# Design review: an antibody Fv against a DUF2934 protein

The starting antibody covered a mostly helical surface of its target, a DUF2934 domain-containing protein from Alphaproteobacteria. The patch ran from the acidic end of one helix, across a short loop and along the next helix, where small residues lay beside aromatic rings and arginines.

Target sequence: MSKVIEDAKQALAHLKAGGYSLGAEWEHAHALCQDHEGEQIHDRIHALCHRIEGDIGNAAYWDRRGNQRSPEIPFEEEAALLEAQL

Starting Fv: VH: EVKLEESGAELVRPGASVTLSCAASGYTFTDATIHWVKQPPVGGLEWIGTLYPDIDYTAYNQNFKGRATLTADKSSSTAYMELRSLTSEDSAVYYCTRHSPPHRSRGSVNGLDYWGQGTSVTVSS VL: DIQMTQSPSSLSASLGGKVTITCQSSQDVGRLLGWYQHKPGKGPRLLIHYISTRAPDIPSRFSGSGSGRDYSFSISNLEPEDTATYYCLQRSLFPLTFGAGTKLELK

The two are predicted to dock like this:
Amino acid sequence: MSKVIEDAKQALAHLKAGGYSLGAEWEHAHALCQDHEGEQIHDRIHALCHRIEGDIGNAAYWDRRGNQRSPEIPFEEEAALLEAQL
Amino acid sequence: EVKLEESGAELVRPGASVTLSCAASGYTFTDATIHWVKQPPVGGLEWIGTLYPDIDYTAYNQNFKGRATLTADKSSSTAYMELRSLTSEDSAVYYCTRHSPPHRSRGSVNGLDYWGQGTSVTVSS
Amino acid sequence: DIQMTQSPSSLSASLGGKVTITCQSSQDVGRLLGWYQHKPGKGPRLLIHYISTRAPDIPSRFSGSGSGRDYSFSISNLEPEDTATYYCLQRSLFPLTFGAGTKLELK
């Protein structure tokens, strides 16, 4: 299993453990995505991190880098769709 | 040492277009975004739009969509705003400002941290 | 659009004193709330980002707080150079929106 895939799974697990809110789990997930900038799945998880934070400008940036439109669904559902891509 | 140098004052006729420039120095131009902000003679600040030079993407305030175009020349580290179909209500000082997004480094400032000096645009009747 | 209601619109205060300025947002903006100082002839200056985090080189007499829809900004130990107009800014939703500003004058 590549480190890209392992870290993406870990990032999503951290967001779930943190209840999709800011905090230590969010910080861990965000850092994992910063380690893999340019990998599409990480860029998409990165956008989710900024949606949870409420940072529209950065969320839009990572949506575009991750080649996706901004999802307008609950964070838990967005995370599930991202996990299905792994 | 980050600097945003804006172009000089403009006096223009109603119906014309103007292009303002914002020359950036002291940082890697594509590492940050450029916002444009309007300050009319009376009243506060109004956001016009954001240019993402790295990905060539722009978000606009609906009040300016269709009349404003934000572009950049990466080779000269310069951002541009064209404002078309000018009226007297467009007479204002226009600022460019930088945002260094936190996605690039942990613990970075997340705000509009450097601003140009402003460009005065006067639309004569 | 998120409306930012800033109060007061103007105020006057004594050197060495303290002032507090508020912004109320029409919806929760998370932590994407900042405070800016604007003096005539210059571009605005970032003072506070993330509600309460001072920008580099900003003195500790500037502070911010708040959550939900209610945000406050304070300047203690007022100095003559604090004469300026102050704005809050939310960056939670496009369009980004500023409060109407508070003009602070020192006596």

All structures and effects on binding described here were computed, not measured. Antibody residues are marked HC (heavy chain) or LC (light chain), and unmarked residues belong to the target. Numbering is sequential along each chain and follows no antibody scheme.

At the outset, the light chain lay over target L22 and E53 through I56, CDR-H2 met G57, Y61, R64 and R65, and CDR-H3 reached D55 and W62. Each variant was built on, and compared with, the best design up to that point, called the working design.

## 1. HC P102D

HC P102, in CDR-H3, only grazed target H50 and N58. Swapping it for aspartate was predicted to destabilize the complex, and the starting Fv remained the working design.

The aspartate hydrogen-bonded to H30, H46 and H50, with backbone hydrogen bonds to N58 and W62. However, the antibody shifted: CDR-H2 gained a salt bridge to R64 but lost contacts with Y61, and HC Y57 came off R64. That rearrangement may have cost more than the new bonds returned.

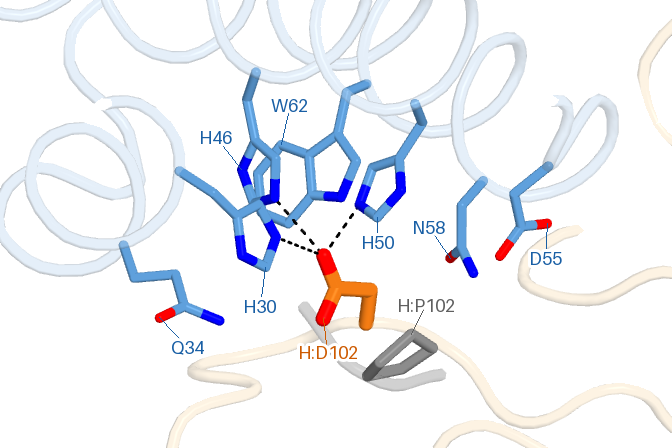
HC P102D is shown with the old side chain in gray, the new one in orange and target residues, including H30, H46, H50 and N58, in blue. Only one of the repeated predictions is pictured each time, with dashes for its possible hydrogen bonds; a bond that most other predictions lack is treated as absent in the text.

## 2. HC P102F and LC R31L

The same proline became phenylalanine, while leucine replaced LC R31, a CDR-L1 residue that rested against target L22 and formed a salt bridge with E53. Together the swaps were predicted to destabilize the complex severely, and neither was kept.

No reliable binding pose emerged. The ring may have crowded a polar site, or E53 may have missed its positive partner, but the effects could not be separated.

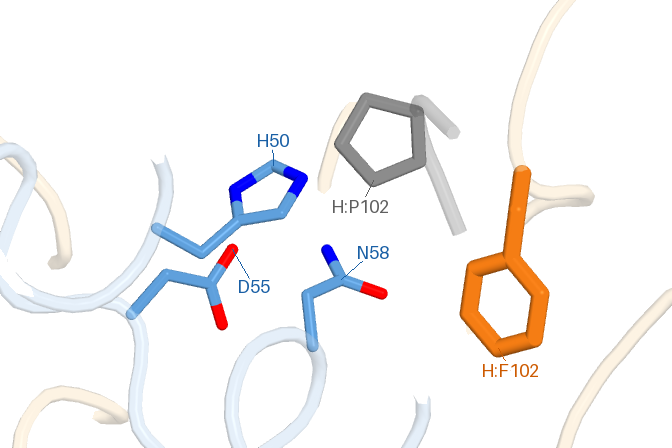
HC P102F is overlaid on the earlier design's pose, beside target H50, D55 and N58.

## 3. LC Y50T

In CDR-L2, LC Y50 lay against target E53 and hydrogen-bonded to it. A large destabilization of the complex was predicted for threonine, so tyrosine stayed.

The variant could not be placed on the target with confidence. Threonine also has a hydroxyl, but it is probably too short to reach E53 and lacks the ring's packing surface.

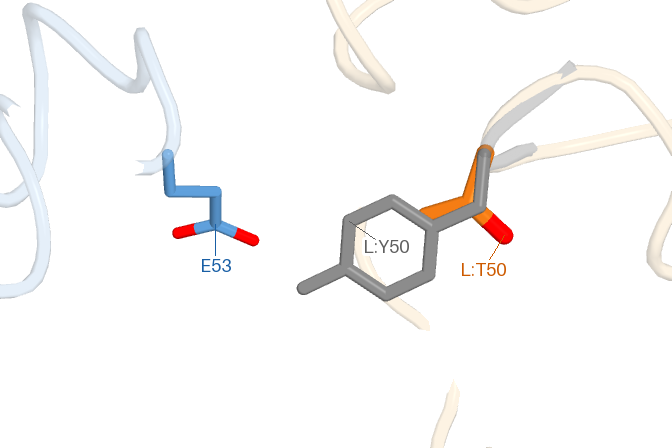
LC Y50T is superimposed on the earlier design's pose, next to target E53.

## 4. HC Y57L and LC S92T

HC Y57 in CDR-H2 leaned on target R64, and LC S92 in CDR-L3 lightly brushed G54 and I56. Leucine and threonine at these respective positions were predicted to stabilize the complex, and both entered the working design.

HC L57 kept the contact with R64, and LC T92 hydrogen-bonded to the G54 backbone, although LC R91 lost its salt bridge to D55. Threonine's branching may have held its hydroxyl toward the target loop, but neither swap was tested alone.

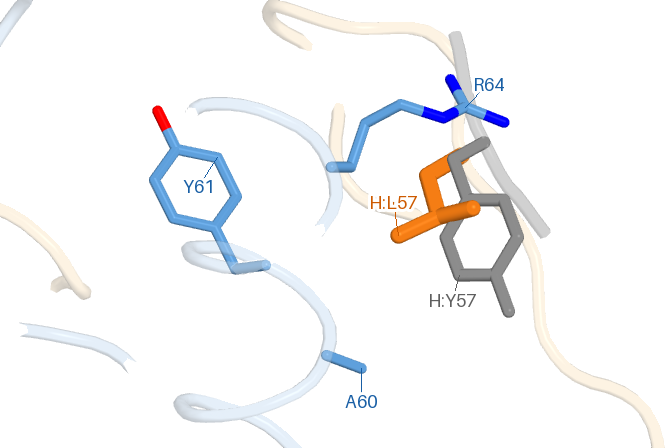
HC Y57L is shown with target A60, Y61 and R64.

## 5. HC H99L

HC H99, near the base of CDR-H3, made only marginal contact with target N58. Leucine here was predicted to destabilize the complex greatly and was dropped.

There was no trustworthy pose, and so faint a contact does not explain the loss. The histidine may have supported the shape of its own loop.

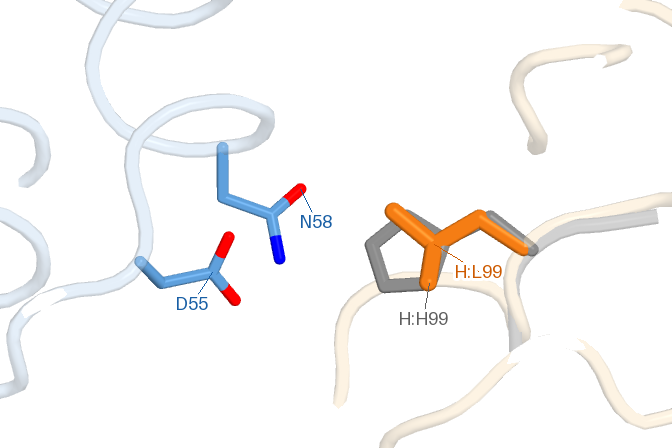
HC H99L is laid onto the earlier design's pose, near target D55 and N58.

## 6. LC F94W

LC F94 in CDR-L3 sat against target I56. Enlarging it to tryptophan was predicted to stabilize the complex, and the swap was carried forward.

The indole kept I56 and extended to A60, while HC I55 gained contact with R65. The broader ring probably buried more of this nonpolar stretch of helix.

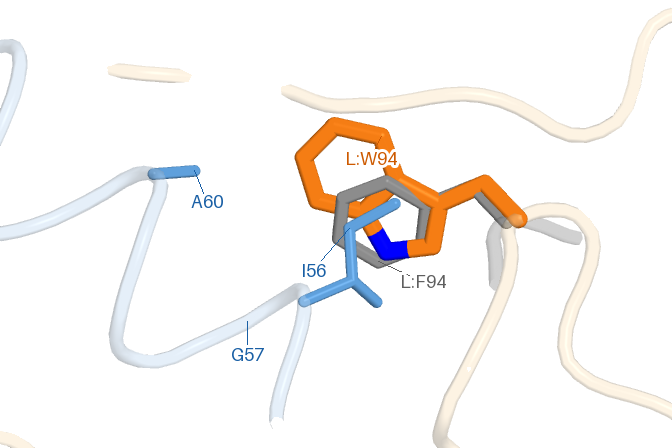
LC F94W appears beside target I56, G57 and A60.

## 7. HC H103T and LC W94F

Threonine replaced HC H103, which touched target E37 and W62 from CDR-H3, and LC W94, on I56 and A60, returned to phenylalanine. The prediction was a strongly destabilized complex, so the working design stood.

HC T103 still touched E37 and W62, but LC F94 no longer reached A60. Undoing the tryptophan swap likely explained part of the loss. Removing the imidazole may have added to it, though the contacts did not show how.

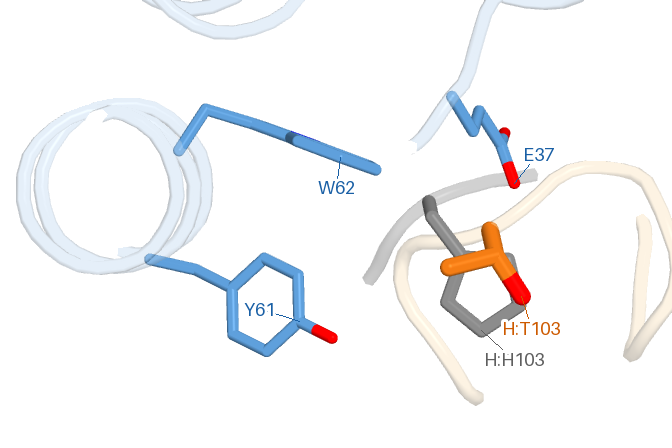
HC H103T is drawn with target E37, Y61 and W62.

## 8. LC L32F/T92V

LC L32 in CDR-L1 covered target E53, G54 and D55, and LC T92 hydrogen-bonded to the G54 backbone. Changing them to phenylalanine and valine was predicted to destabilize the complex substantially, and both swaps were discarded.

Valine has threonine's shape without its hydroxyl, so it touched G54 but lost the bond. Phenylalanine met the same residues as leucine, while LC Y50 stopped packing against E53. An unsatisfied backbone group, crowding by the ring, or both could have been responsible.

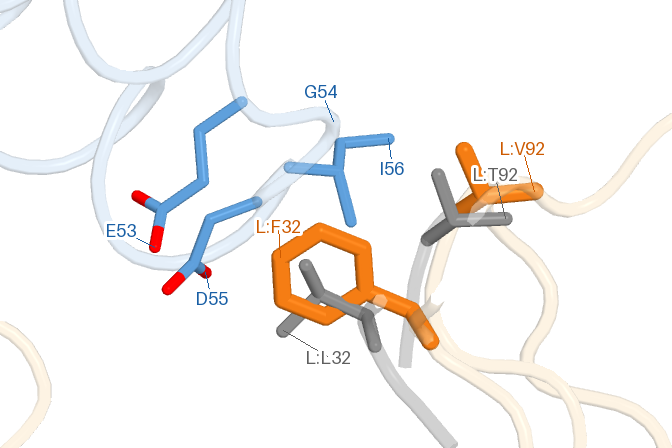
LC L32F/T92V is shown along target E53, G54, D55 and I56.

## 9. HC L57Q and LC R31H

Glutamine replaced HC L57, then in contact with target A60 and R64, and histidine replaced LC R31, the partner of L22 and E53. This variant was predicted to destabilize the complex and was set aside.

HC Q57 retained only R64, and LC H31 only L22. Histidine is shorter than arginine and mostly neutral, which fits the missing E53 salt bridge. Either swap may have contributed, and a restored bridge between LC R91 and D55 apparently did not compensate.

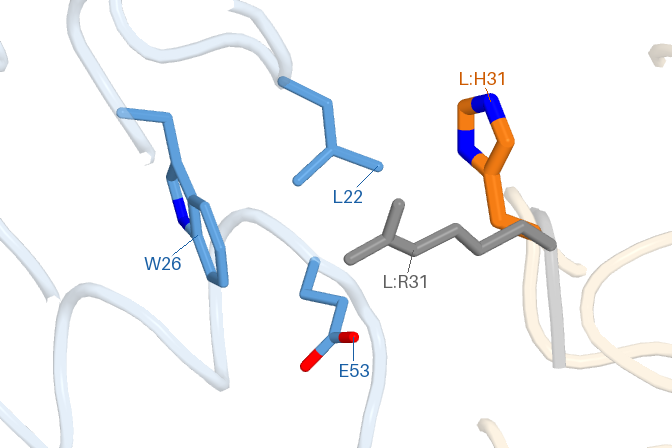
LC R31H is pictured with target L22, W26 and E53.

## 10. HC Y52F/P102D

HC Y52 in CDR-H2 hydrogen-bonded to the target's G57 backbone and lay against Y61, which HC P102 now touched as well. With phenylalanine and aspartate in their places, the complex was predicted to be stabilized, and this became the working design.

HC F52 gave up the hydrogen bond but packed against G57 and Y61. HC D102 hydrogen-bonded to H30, Q34, H46 and H50, with backbone bonds to N58 and W62. Nearby, HC P101 gained contact with Y61 and HC R104 a backbone bond to E37.

A carboxylate suits a cluster of histidine donors, yet the same aspartate had been unfavorable alone in variant 1. Removing the HC Y52 hydroxyl may have let the antibody settle around it, or the swaps adopted in between may have done so.

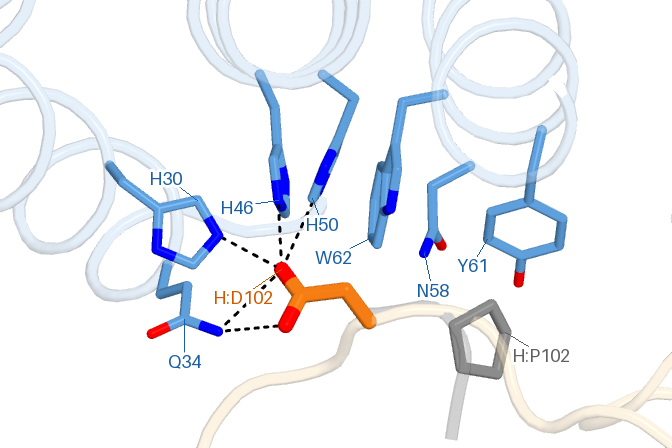
HC P102D is shown among target H30, Q34, H46, H50, N58, Y61 and W62.

## 11. HC P101L

HC P101 in CDR-H3 rested on target Y61. Leucine was predicted to leave the stability of the complex essentially unchanged, and proline was retained.

Leucine also lay on Y61. Elsewhere contacts were traded: D55, for example, gained a salt bridge from LC R91 but lost its hydrogen bond from HC N110. Either nonpolar side chain seemed adequate here.

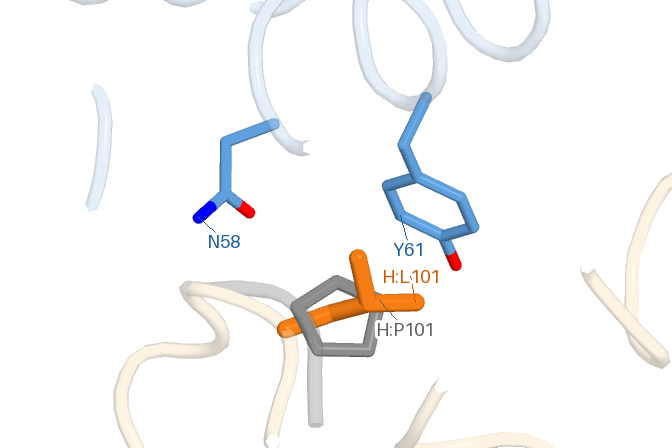
HC P101L appears with target N58 and Y61.

## 12. HC L57D

HC L57 packed against target A60 and R64. An aspartate in its place was predicted to stabilize the complex and joined the working design.

HC D57 stayed against R64 and formed salt bridges with R64 and R69. HC F52 exchanged G57 for A60 and R64, while other CDR-H2 contacts with Y61 lapsed. Charge pairing was the likely benefit, since tyrosine, leucine and glutamine had all touched R64 without offering an opposite charge.

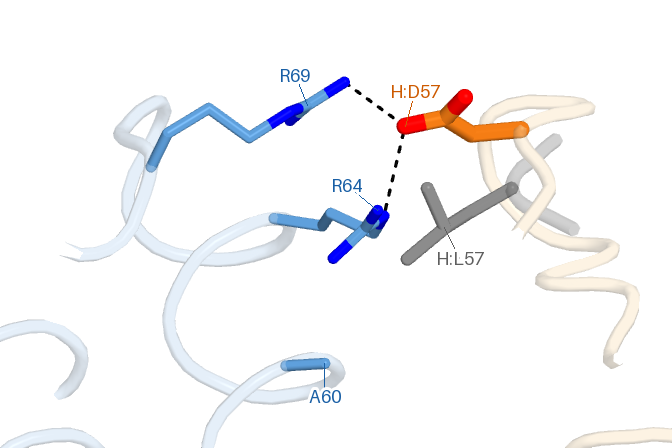
HC L57D is drawn beside target A60, R64 and R69.

## 13. HC D54S/D57W

In CDR-H2, HC D54 was salt-bridged to target R65, and HC D57 to R64 and R69. Swapping them for serine and tryptophan was predicted to destabilize the complex sharply, so both aspartates stayed.

HC S54 scarcely reached Y61 and R65, and HC W57 lay on A60. The salt bridges were gone, suggesting that added bulk could not replace charge near these arginines, although each swap's share was unresolved.

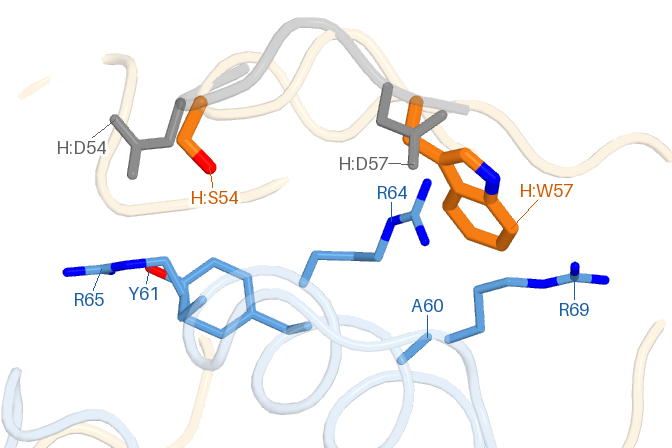
HC D54S/D57W is shown with target A60, Y61, R64, R65 and R69.

## 14. HC D102N/H103K

HC D102 hydrogen-bonded to target H30, H46, H50 and W62, while HC H103 bonded to E37 and Y61 and touched W62. For asparagine and lysine at these positions, the prediction was a major destabilization of the complex, and the variant was not adopted.

HC N102 kept only a backbone bond to Q34. HC K103 formed a salt bridge with E37 but left Y61 and W62. The neutral amide probably could not sustain the carboxylate's network, and lysine may have fitted the aromatic surface less well than histidine.

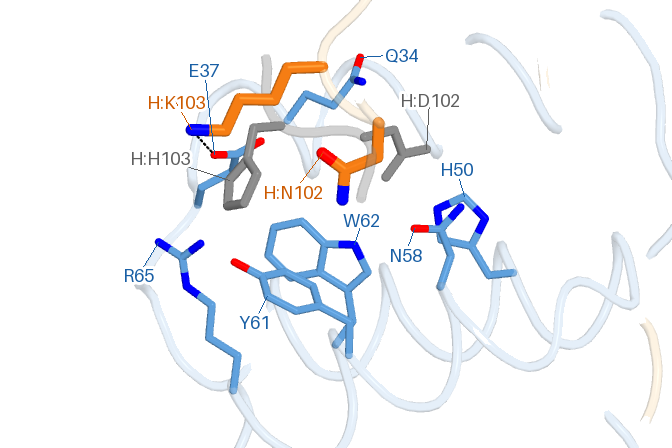
HC D102N/H103K is pictured with target residues including Q34, E37, H50, Y61 and W62.

## 15. HC T30N/R104K

HC T30 in CDR-H1 skimmed target Y61, and HC R104 in CDR-H3 lay on Q34 with a backbone bond to E37. Asparagine and lysine in their places were predicted neither to stabilize nor to destabilize the complex appreciably, leaving the working design as it was.

HC N30 remained peripheral. HC K104 kept the arginine's contacts and added a salt bridge to D35, while HC P101 lost W62. The new bridge may have been too exposed to solvent to add much.

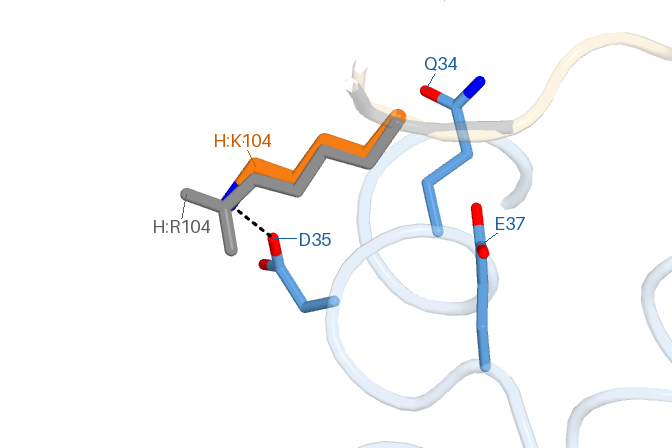
HC R104K is shown near target Q34, D35 and E37.

## The resulting design

Variant 12 was the best overall and was predicted to form a far more stable complex than the starting Fv. It carried HC Y52F/Y57D/P102D and LC S92T/F94W, and its interface was modelled with confidence.

Final Fv: VH: EVKLEESGAELVRPGASVTLSCAASGYTFTDATIHWVKQPPVGGLEWIGTLFPDIDDTAYNQNFKGRATLTADKSSSTAYMELRSLTSEDSAVYYCTRHSPDHRSRGSVNGLDYWGQGTSVTVSS VL: DIQMTQSPSSLSASLGGKVTITCQSSQDVGRLLGWYQHKPGKGPRLLIHYISTRAPDIPSRFSGSGSGRDYSFSISNLEPEDTATYYCLQRTLWPLTFGAGTKLELK

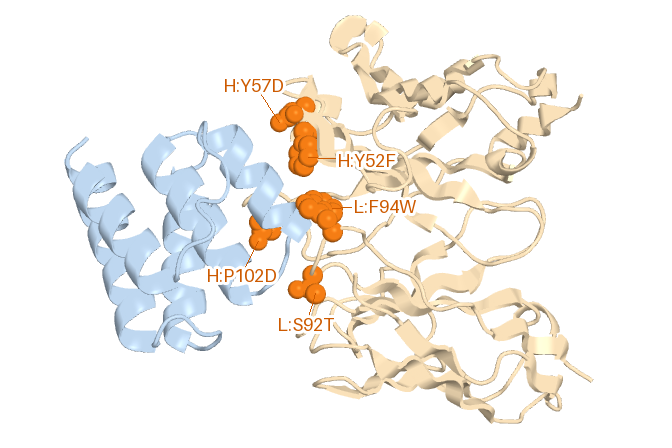
The whole final complex is shown with the target in pale blue, the antibody in pale orange and side chains that differ from the start as orange spheres.

## What this target wants from a binder

The predictions favored acidic side chains at HC 54 and HC 57, facing target R64, R65 and R69, with the clearest evidence for HC D57. They also favored HC D102 against H30, H46 and H50, but only in a design that included HC F52 and the earlier swaps. Histidine at HC 103 appeared to suit the neighboring E37, Y61 and W62.

On the light chain, the favored arrangement put a broad aromatic ring, LC W94, on I56 and a hydroxyl, from LC T92, at the G54 backbone. LC L32 covered the target loop, while LC R31 and LC Y50 gave E53 a positive charge and a hydrogen-bond donor.

The predictions argued against LC Y50T and HC H99L individually. They also disfavored paired swaps that removed the interface aspartates, LC R31, HC H103 or the LC T92 hydroxyl. HC 30, HC 101 and HC 104 tolerated the swaps tried, without predicted gain.